The target is the hypervirulence associated protein TUDOR domain-containing protein from Sphingobium.

Target sequence: MPDRLHKGMRVRWNWGQGVGRGRIAACFDHQVEYRIEGMQVRRNGSRQNPACLVITDTGSEVLKLWSELSAS

Starting binder sequence: MASRRERRLVRRLVRLLRREVRGLDPSEMFGFLVDRAVDVMAEEVDELSPEELAEAGVEAGIEVMAGRNGRVDRAFRRRLRRKLRRAARALRR

Predicted structure:
Amino acid sequence: MPDRLHKGMRVRWNWGQGVGRGRIAACFDHQVEYRIEGMQVRRNGSRQNPACLVITDTGSEVLKLWSELSAS
Amino acid sequence: MASRRERRLVRRLVRLLRREVRGLDPSEMFGFLVDRAVDVMAEEVDELSPEELAEAGVEAGIEVMAGRNGRVDRAFRRRLRRKLRRAARALRR
Repeated sequence: MPDRLHKGMRVRWNWGQGVGRGRIAACFDHQVEYRIEGMQVRRNGSRQNPACLVITDTGSEVLKLWSELSAS
Repeated sequence: MASRRERRLVRRLVRLLRREVRGLDPSEMFGFLVDRAVDVMAEEVDELSPEELAEAGVEAGIEVMAGRNGRVDRAFRRRLRRKLRRAARALRR
């Protein structure tokens, strides 16, 4: 099992051809759906690969699976 | 009328964004544009006003979006402008 993710954890991810950075605002062990900037975004979170709502350093939201994130 | 510095900023940001949006999840485009625009705007905060910085970011973002999808949603443009204006003012503080 991956290490437990928690609110406030600093993370990074591959973002296009660069890197995104931010903090976890919430994690979900099930499928979640969020409306982000006018688009419906769905991620199939699970116990082994949670769906994480991340607030980027510039205040935007992204919904990423745990497997897409690294500790920063 | 856009200044020489403002036009240079737009050009630089468009080049950066075109390289970096390849393979980007469409649902993440808005946040991505904001993030990269803020990084570049921070380098010009002493040379351009918050409004000039925000408009440059919007123009660059719209140009990249138009080249990728052909048409830009008016709601997207409005939300991007609001976010970049807020970010540009924060950089001054």

All structures and binding changes described here are computed predictions, not measurements.

## Mutant 1

The mutation p.Arg79Phe alters binder helix 4, where Arg79 forms a salt bridge with target Glu37 and hydrogen-bonds to its backbone. The predicted effect is negative, so the starting design remains the baseline. Phe79 rests against Glu37 but makes neither polar interaction, suggesting that packing cannot replace charge pairing here.

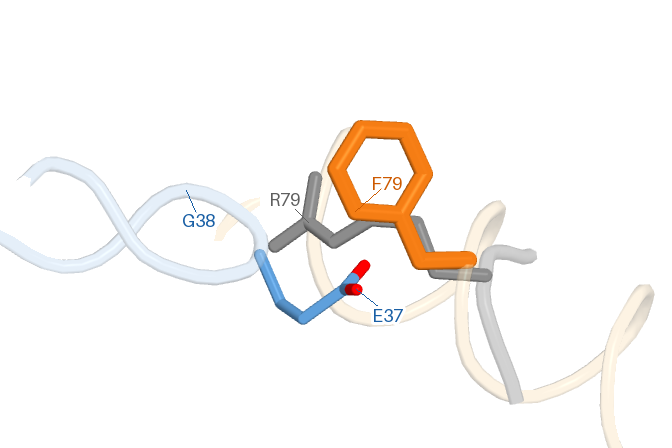
The p.Arg79Phe site beside target Glu37 and Gly38, with the old side chain gray, the new one orange and target residues blue. The close-ups each come from a single predicted structure, whose polar contacts are dashed; the text counts only contacts that most of the models share.

## Mutant 2

In binder helix 2, p.Gly31Asp replaces a glycine that grazes target Trp15 and Ser60. Predicted affinity is far lower, and no reliable binding arrangement emerges. Glycine probably permits a close approach that leaves little room for a charged side chain.

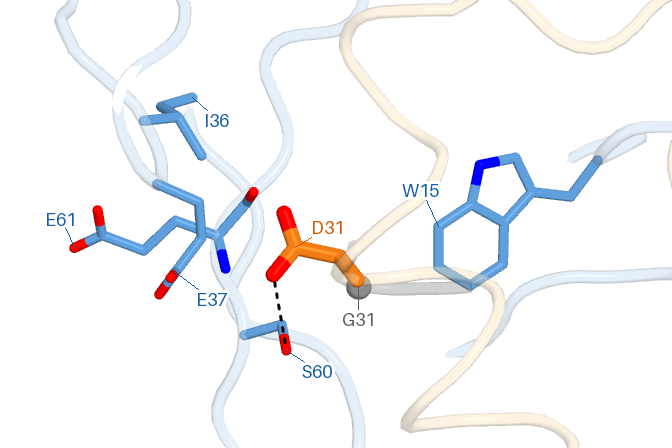
The p.Gly31Asp site with target Trp15, Glu37, Ser60 and Glu61.

## Mutant 3

The loop mutation p.Arg22His changes a residue that lies against target Gln17 and hydrogen-bonds to it through the binder backbone. Predicted affinity is essentially unchanged, and the baseline stays. His22 keeps the packing without the bond, while binder Glu28 gains contact with target Val62. The bond may be dispensable, or the new contact may compensate.

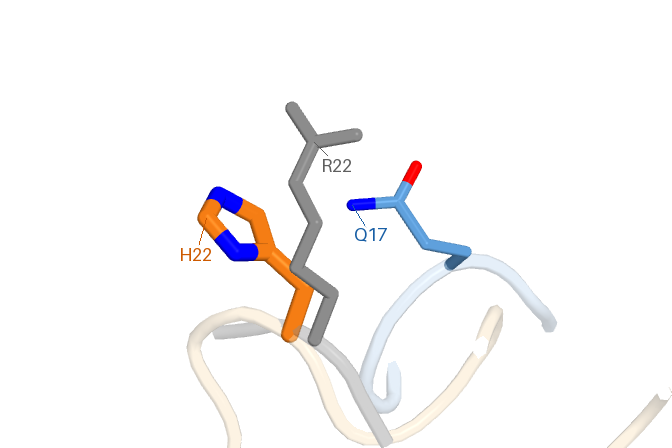
The p.Arg22His site beside target Gln17.

## Mutant 4

The pair p.Gly31Lys + p.Asp35Pro alters helix 2, where binder Gly31 brushes target Trp15 and Ser60, and binder Asp35 lies against target Trp15 and Thr58. The predicted effect is strongly negative. The binder cannot be placed reliably; lysine may crowd the interface, and proline, lacking a backbone amide hydrogen, may disrupt the helix.

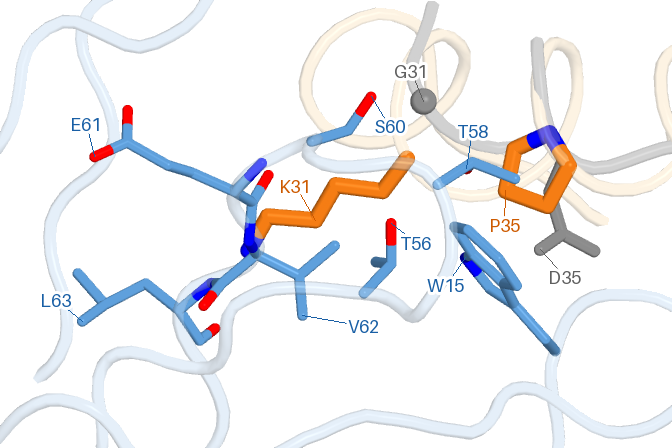
The p.Gly31Lys + p.Asp35Pro mutant laid onto the baseline pose, near target Trp15, Thr58 and Ser60.

## Mutant 5

In helix 1, p.Glu20Phe replaces a residue whose backbone hydrogen-bonds to that of target Gln17. Predicted affinity is lower. Phe20 touches Gln17, but the bond disappears, as do those from binder Arg22 to target Gln17 and binder Arg36 to target Val19. The bulky ring probably shifts the chain: even backbone bonds can depend on side chains.

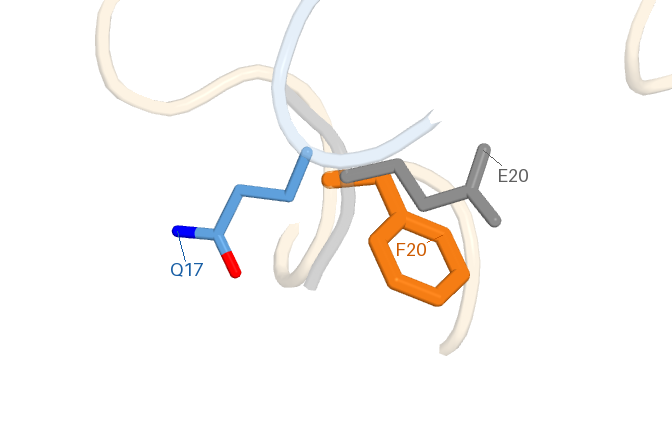
The p.Glu20Phe site beside target Gln17.

## Mutant 6

With p.Ser27Asp + p.Phe32Ile, helix 2 exchanges a serine touching target Met39 and a ring touching target Trp15. Predicted affinity is much lower, and the complex becomes uncertain. A charge beside nonpolar methionine, the loss of aromatic packing, or both could be responsible.

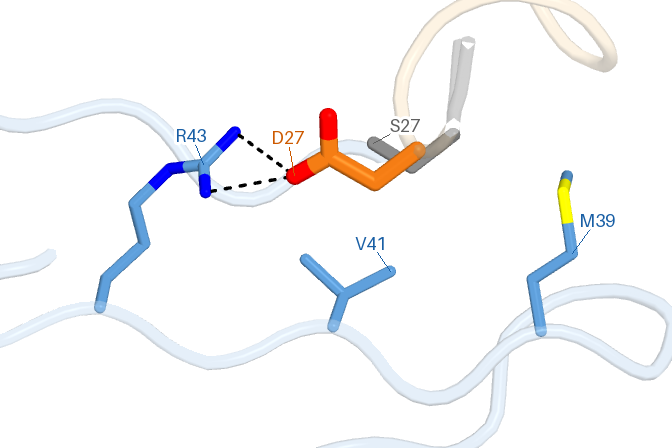
The p.Ser27Asp site with target Met39, Val41 and Arg43.

## Mutant 7

Next, p.Glu20His + p.Ser27Ile changes the backbone partner of target Gln17 and the serine against target Met39. The predicted effect is strongly negative, with no dependable model of the complex. Branched isoleucine may be too large, or histidine may disturb the backbone pairing; their effects cannot be separated.

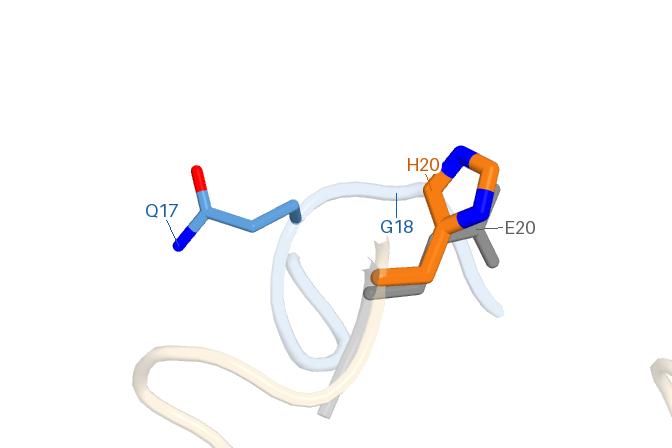
The p.Glu20His site with target Gln17 and Gly18.

## Mutant 8

The single mutation p.Glu28Val removes a helix 2 glutamate that packs against target Trp15 and Lys64, hydrogen-bonding to the first and forming a salt bridge with the second. Predicted affinity is far lower, and the binder's placement is unresolved. Short, nonpolar valine can make neither polar interaction, which suggests that Glu28 anchors the interface.

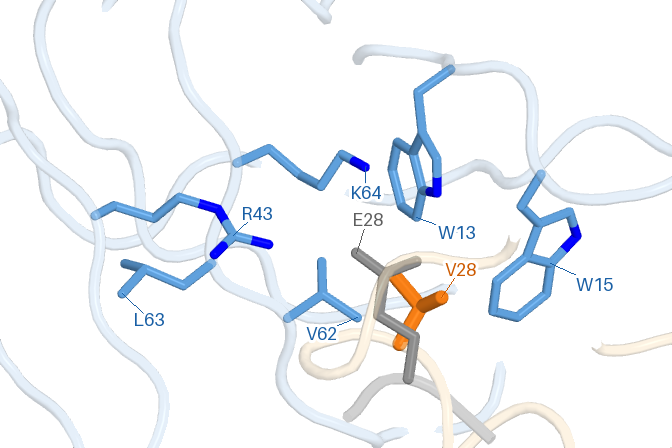
The p.Glu28Val site with target Trp15, Arg43, Val62 and Lys64.

## Mutant 9

In p.Val34Ala + p.Arg36Trp, both in helix 2, the original valine skims target Thr58 and Ser60, and the arginine hydrogen-bonds to the backbone of target Val19. The predicted effect is negative. Ala34 only grazes Thr58, and Trp36 finds no lasting partner. Target Thr58 loses contact with binder Val38, although its backbone gains a bond from binder Lys83. The losses apparently outweigh that gain.

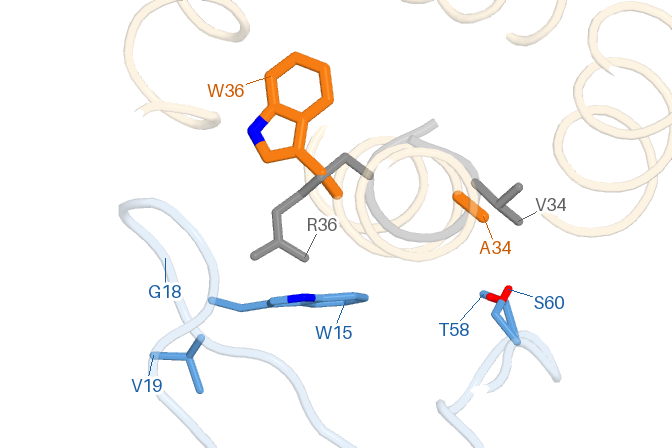
The p.Val34Ala + p.Arg36Trp sites with target Trp15, Val19, Thr58 and Ser60.

## Mutant 10

The pair p.Ser27Asp + p.Asp35Leu replaces the serine beside target Met39 and the aspartate against target Trp15 and Thr58. Predicted affinity is much lower, leaving no trustworthy contacts to inspect. All three mutants altering binder Ser27 fare badly, suggesting a preference for a small, neutral residue, but each carries a second mutation.

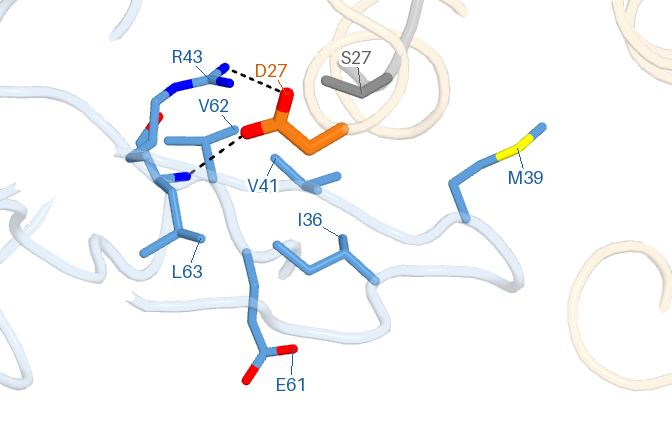
The p.Ser27Asp site with target Met39, Val41, Arg43 and Glu61.

## Mutant 11

The mutation p.Phe32Trp enlarges the helix 2 ring lying against target Trp15. The predicted effect is positive, and this mutant becomes the baseline. Trp32 keeps the packing and adds a hydrogen bond to the Trp15 backbone. Its indole offers a broader surface and an NH donor, either of which could explain the gain.

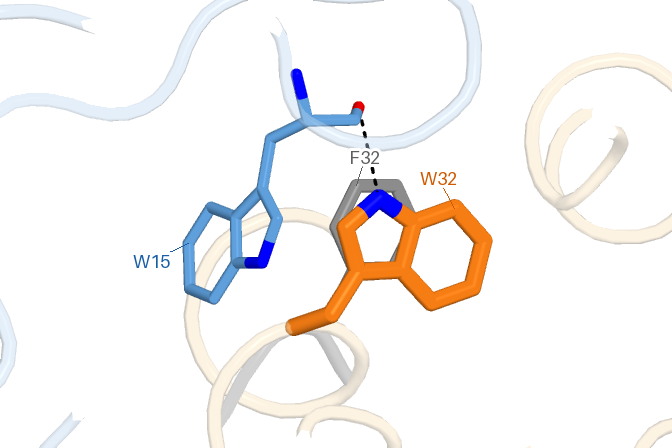
The p.Phe32Trp site beside target Trp15.

## Mutant 12

In p.Asp25Glu + p.Asp35Asn, the first aspartate forms a salt bridge from the binder loop to target Arg43, and the second touches target Trp15. Predicted affinity is lower than for the new baseline. Both contacts survive, and binder Pro26 and Ser27 gain contacts with target Met39 and Ile36, respectively. However, binder Glu20 and Arg22 lose their hold on target Gln17, perhaps because the longer glutamate displaces the loop.

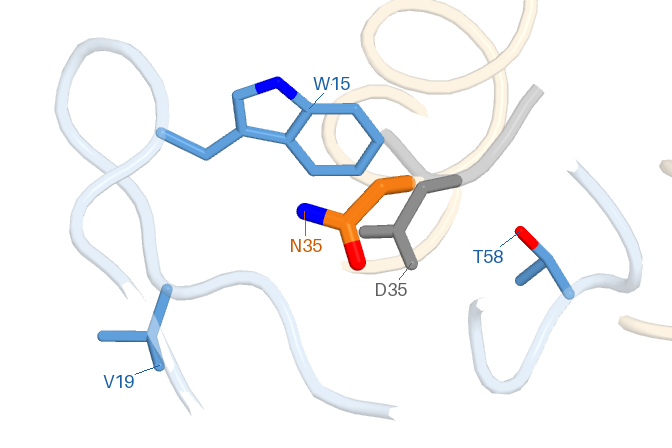
The p.Asp35Asn site with target Trp15, Val19 and Thr58.

## Mutant 13

The pair p.Ile62Val + p.Lys83Arg changes a helix 3 residue without persistent target contact and a helix 4 lysine hydrogen-bonded to the backbone of target Gly59. Predicted affinity is higher, and both mutations join the baseline. Val62 still has no steady partner, whereas Arg83 forms a salt bridge with target Glu37 and hydrogen-bonds to target Ser60 and the Thr58 backbone. Arginine's multiple donors plausibly explain the gain, although its contribution is not isolated.

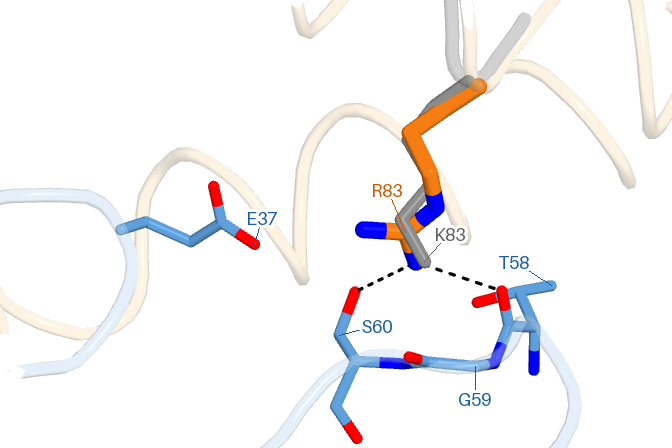
The p.Lys83Arg site with target Glu37, Thr58, Gly59 and Ser60.

## Mutant 14

With p.Glu28Gln + p.Phe30Tyr, helix 2 changes twice. Binder Glu28 now hydrogen-bonds to target Trp15, touches target Val62 and forms salt bridges with target Arg43 and Lys64; binder Phe30 rests against target Glu37. The predicted effect is strongly negative, and no convincing complex forms. Losing the charge is a likely cause, consistent with p.Glu28Val, although tyrosine's hydroxyl may also interfere.

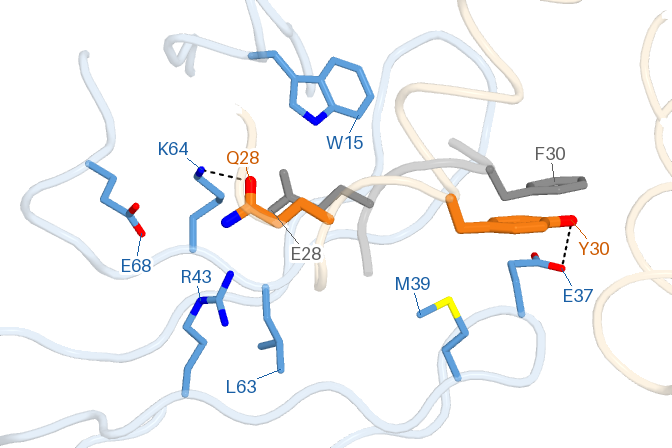
The p.Glu28Gln + p.Phe30Tyr sites with target Trp15, Glu37, Arg43 and Lys64.

## Mutant 15

In p.Arg19Leu + p.Leu24Phe, the original helix 1 arginine brushes target Gln17, and the loop leucine lies against target Trp15 and Gly16. Predicted affinity is far lower. Leu19 makes no lasting contact, Phe24 keeps the packing, and binder Pro26 reaches target Met39, but binder Glu20 and Arg22 lose their interactions with target Gln17. The larger ring may push the loop out of position.

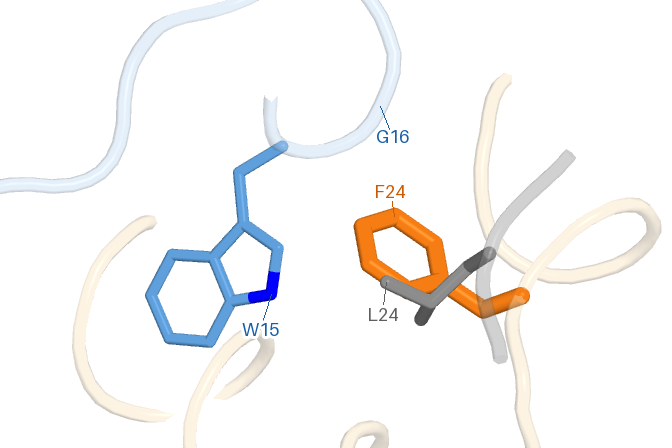
The p.Leu24Phe site with target Trp15 and Gly16.

## Mutant 16

The pair p.Leu24Val + p.Asn69Val shortens the leucine against target Trp15 and Gly16 and replaces a helix 3 asparagine with no steady target contact. The predicted effect is positive, and both mutations are kept. Val24 only grazes those two residues, Val69 gains no partner, and binder Trp32 loses its hydrogen bond to target Trp15. The contacts do not explain this improvement.

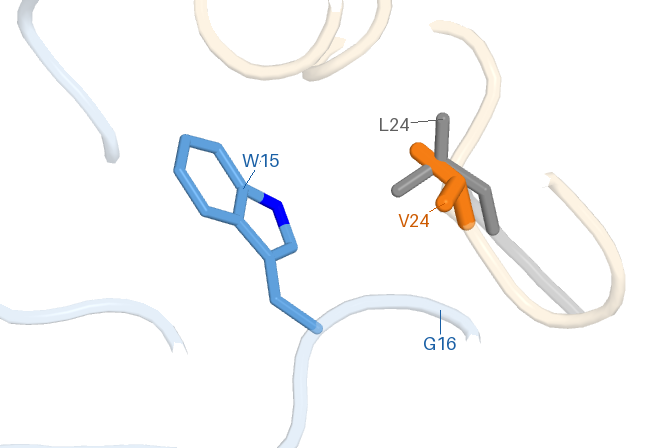
The p.Leu24Val site with target Trp15 and Gly16.

## What the target favors

The best design is mutant 16, carrying p.Leu24Val + p.Phe32Trp + p.Ile62Val + p.Asn69Val + p.Lys83Arg. Its interface is confidently modelled, and its predicted affinity is far higher than that of the starting binder.

Final binder sequence: MASRRERRLVRRLVRLLRREVRGVDPSEMFGWLVDRAVDVMAEEVDELSPEELAEAGVEAGVEVMAGRVGRVDRAFRRRLRRRLRRAARALRR

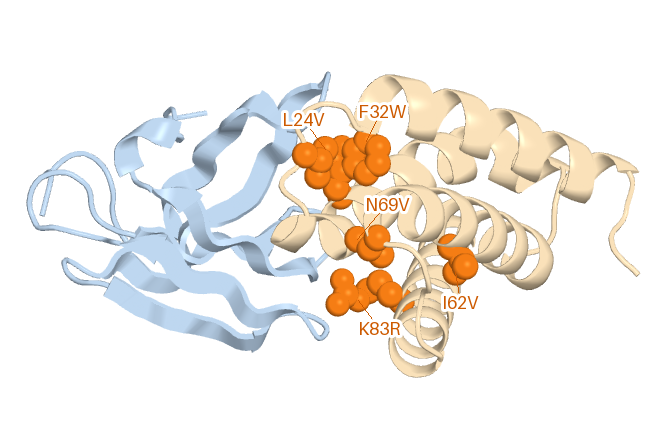
The final complex, with the target pale blue, the binder pale orange and side chains that differ from the start as orange spheres.

The predictions favor complementary charges at two sites. Binder Glu28 pairs with target Arg43 and Lys64, with binder Asp25 also engaging Arg43. Binder Arg79 and Arg83 pair with target Glu37, and Arg83 now also hydrogen-bonds to target Ser60 and the Gly59 backbone.

Along binder helix 2, they favor tryptophan at position 32 against target Trp15, glycine at 31 and, less certainly, serine at 27 and aspartate at 35. In the preceding loop, valine appears preferable to phenylalanine at 24, though neither is tested alone.

The predictions argue against removing the charge at binder position 28 or 79, crowding position 31, or disturbing the backbone around positions 20 and 22. Every mutant modelled as losing both of their hydrogen bonds to target Gln17 has lower predicted affinity, even when it gains packing elsewhere.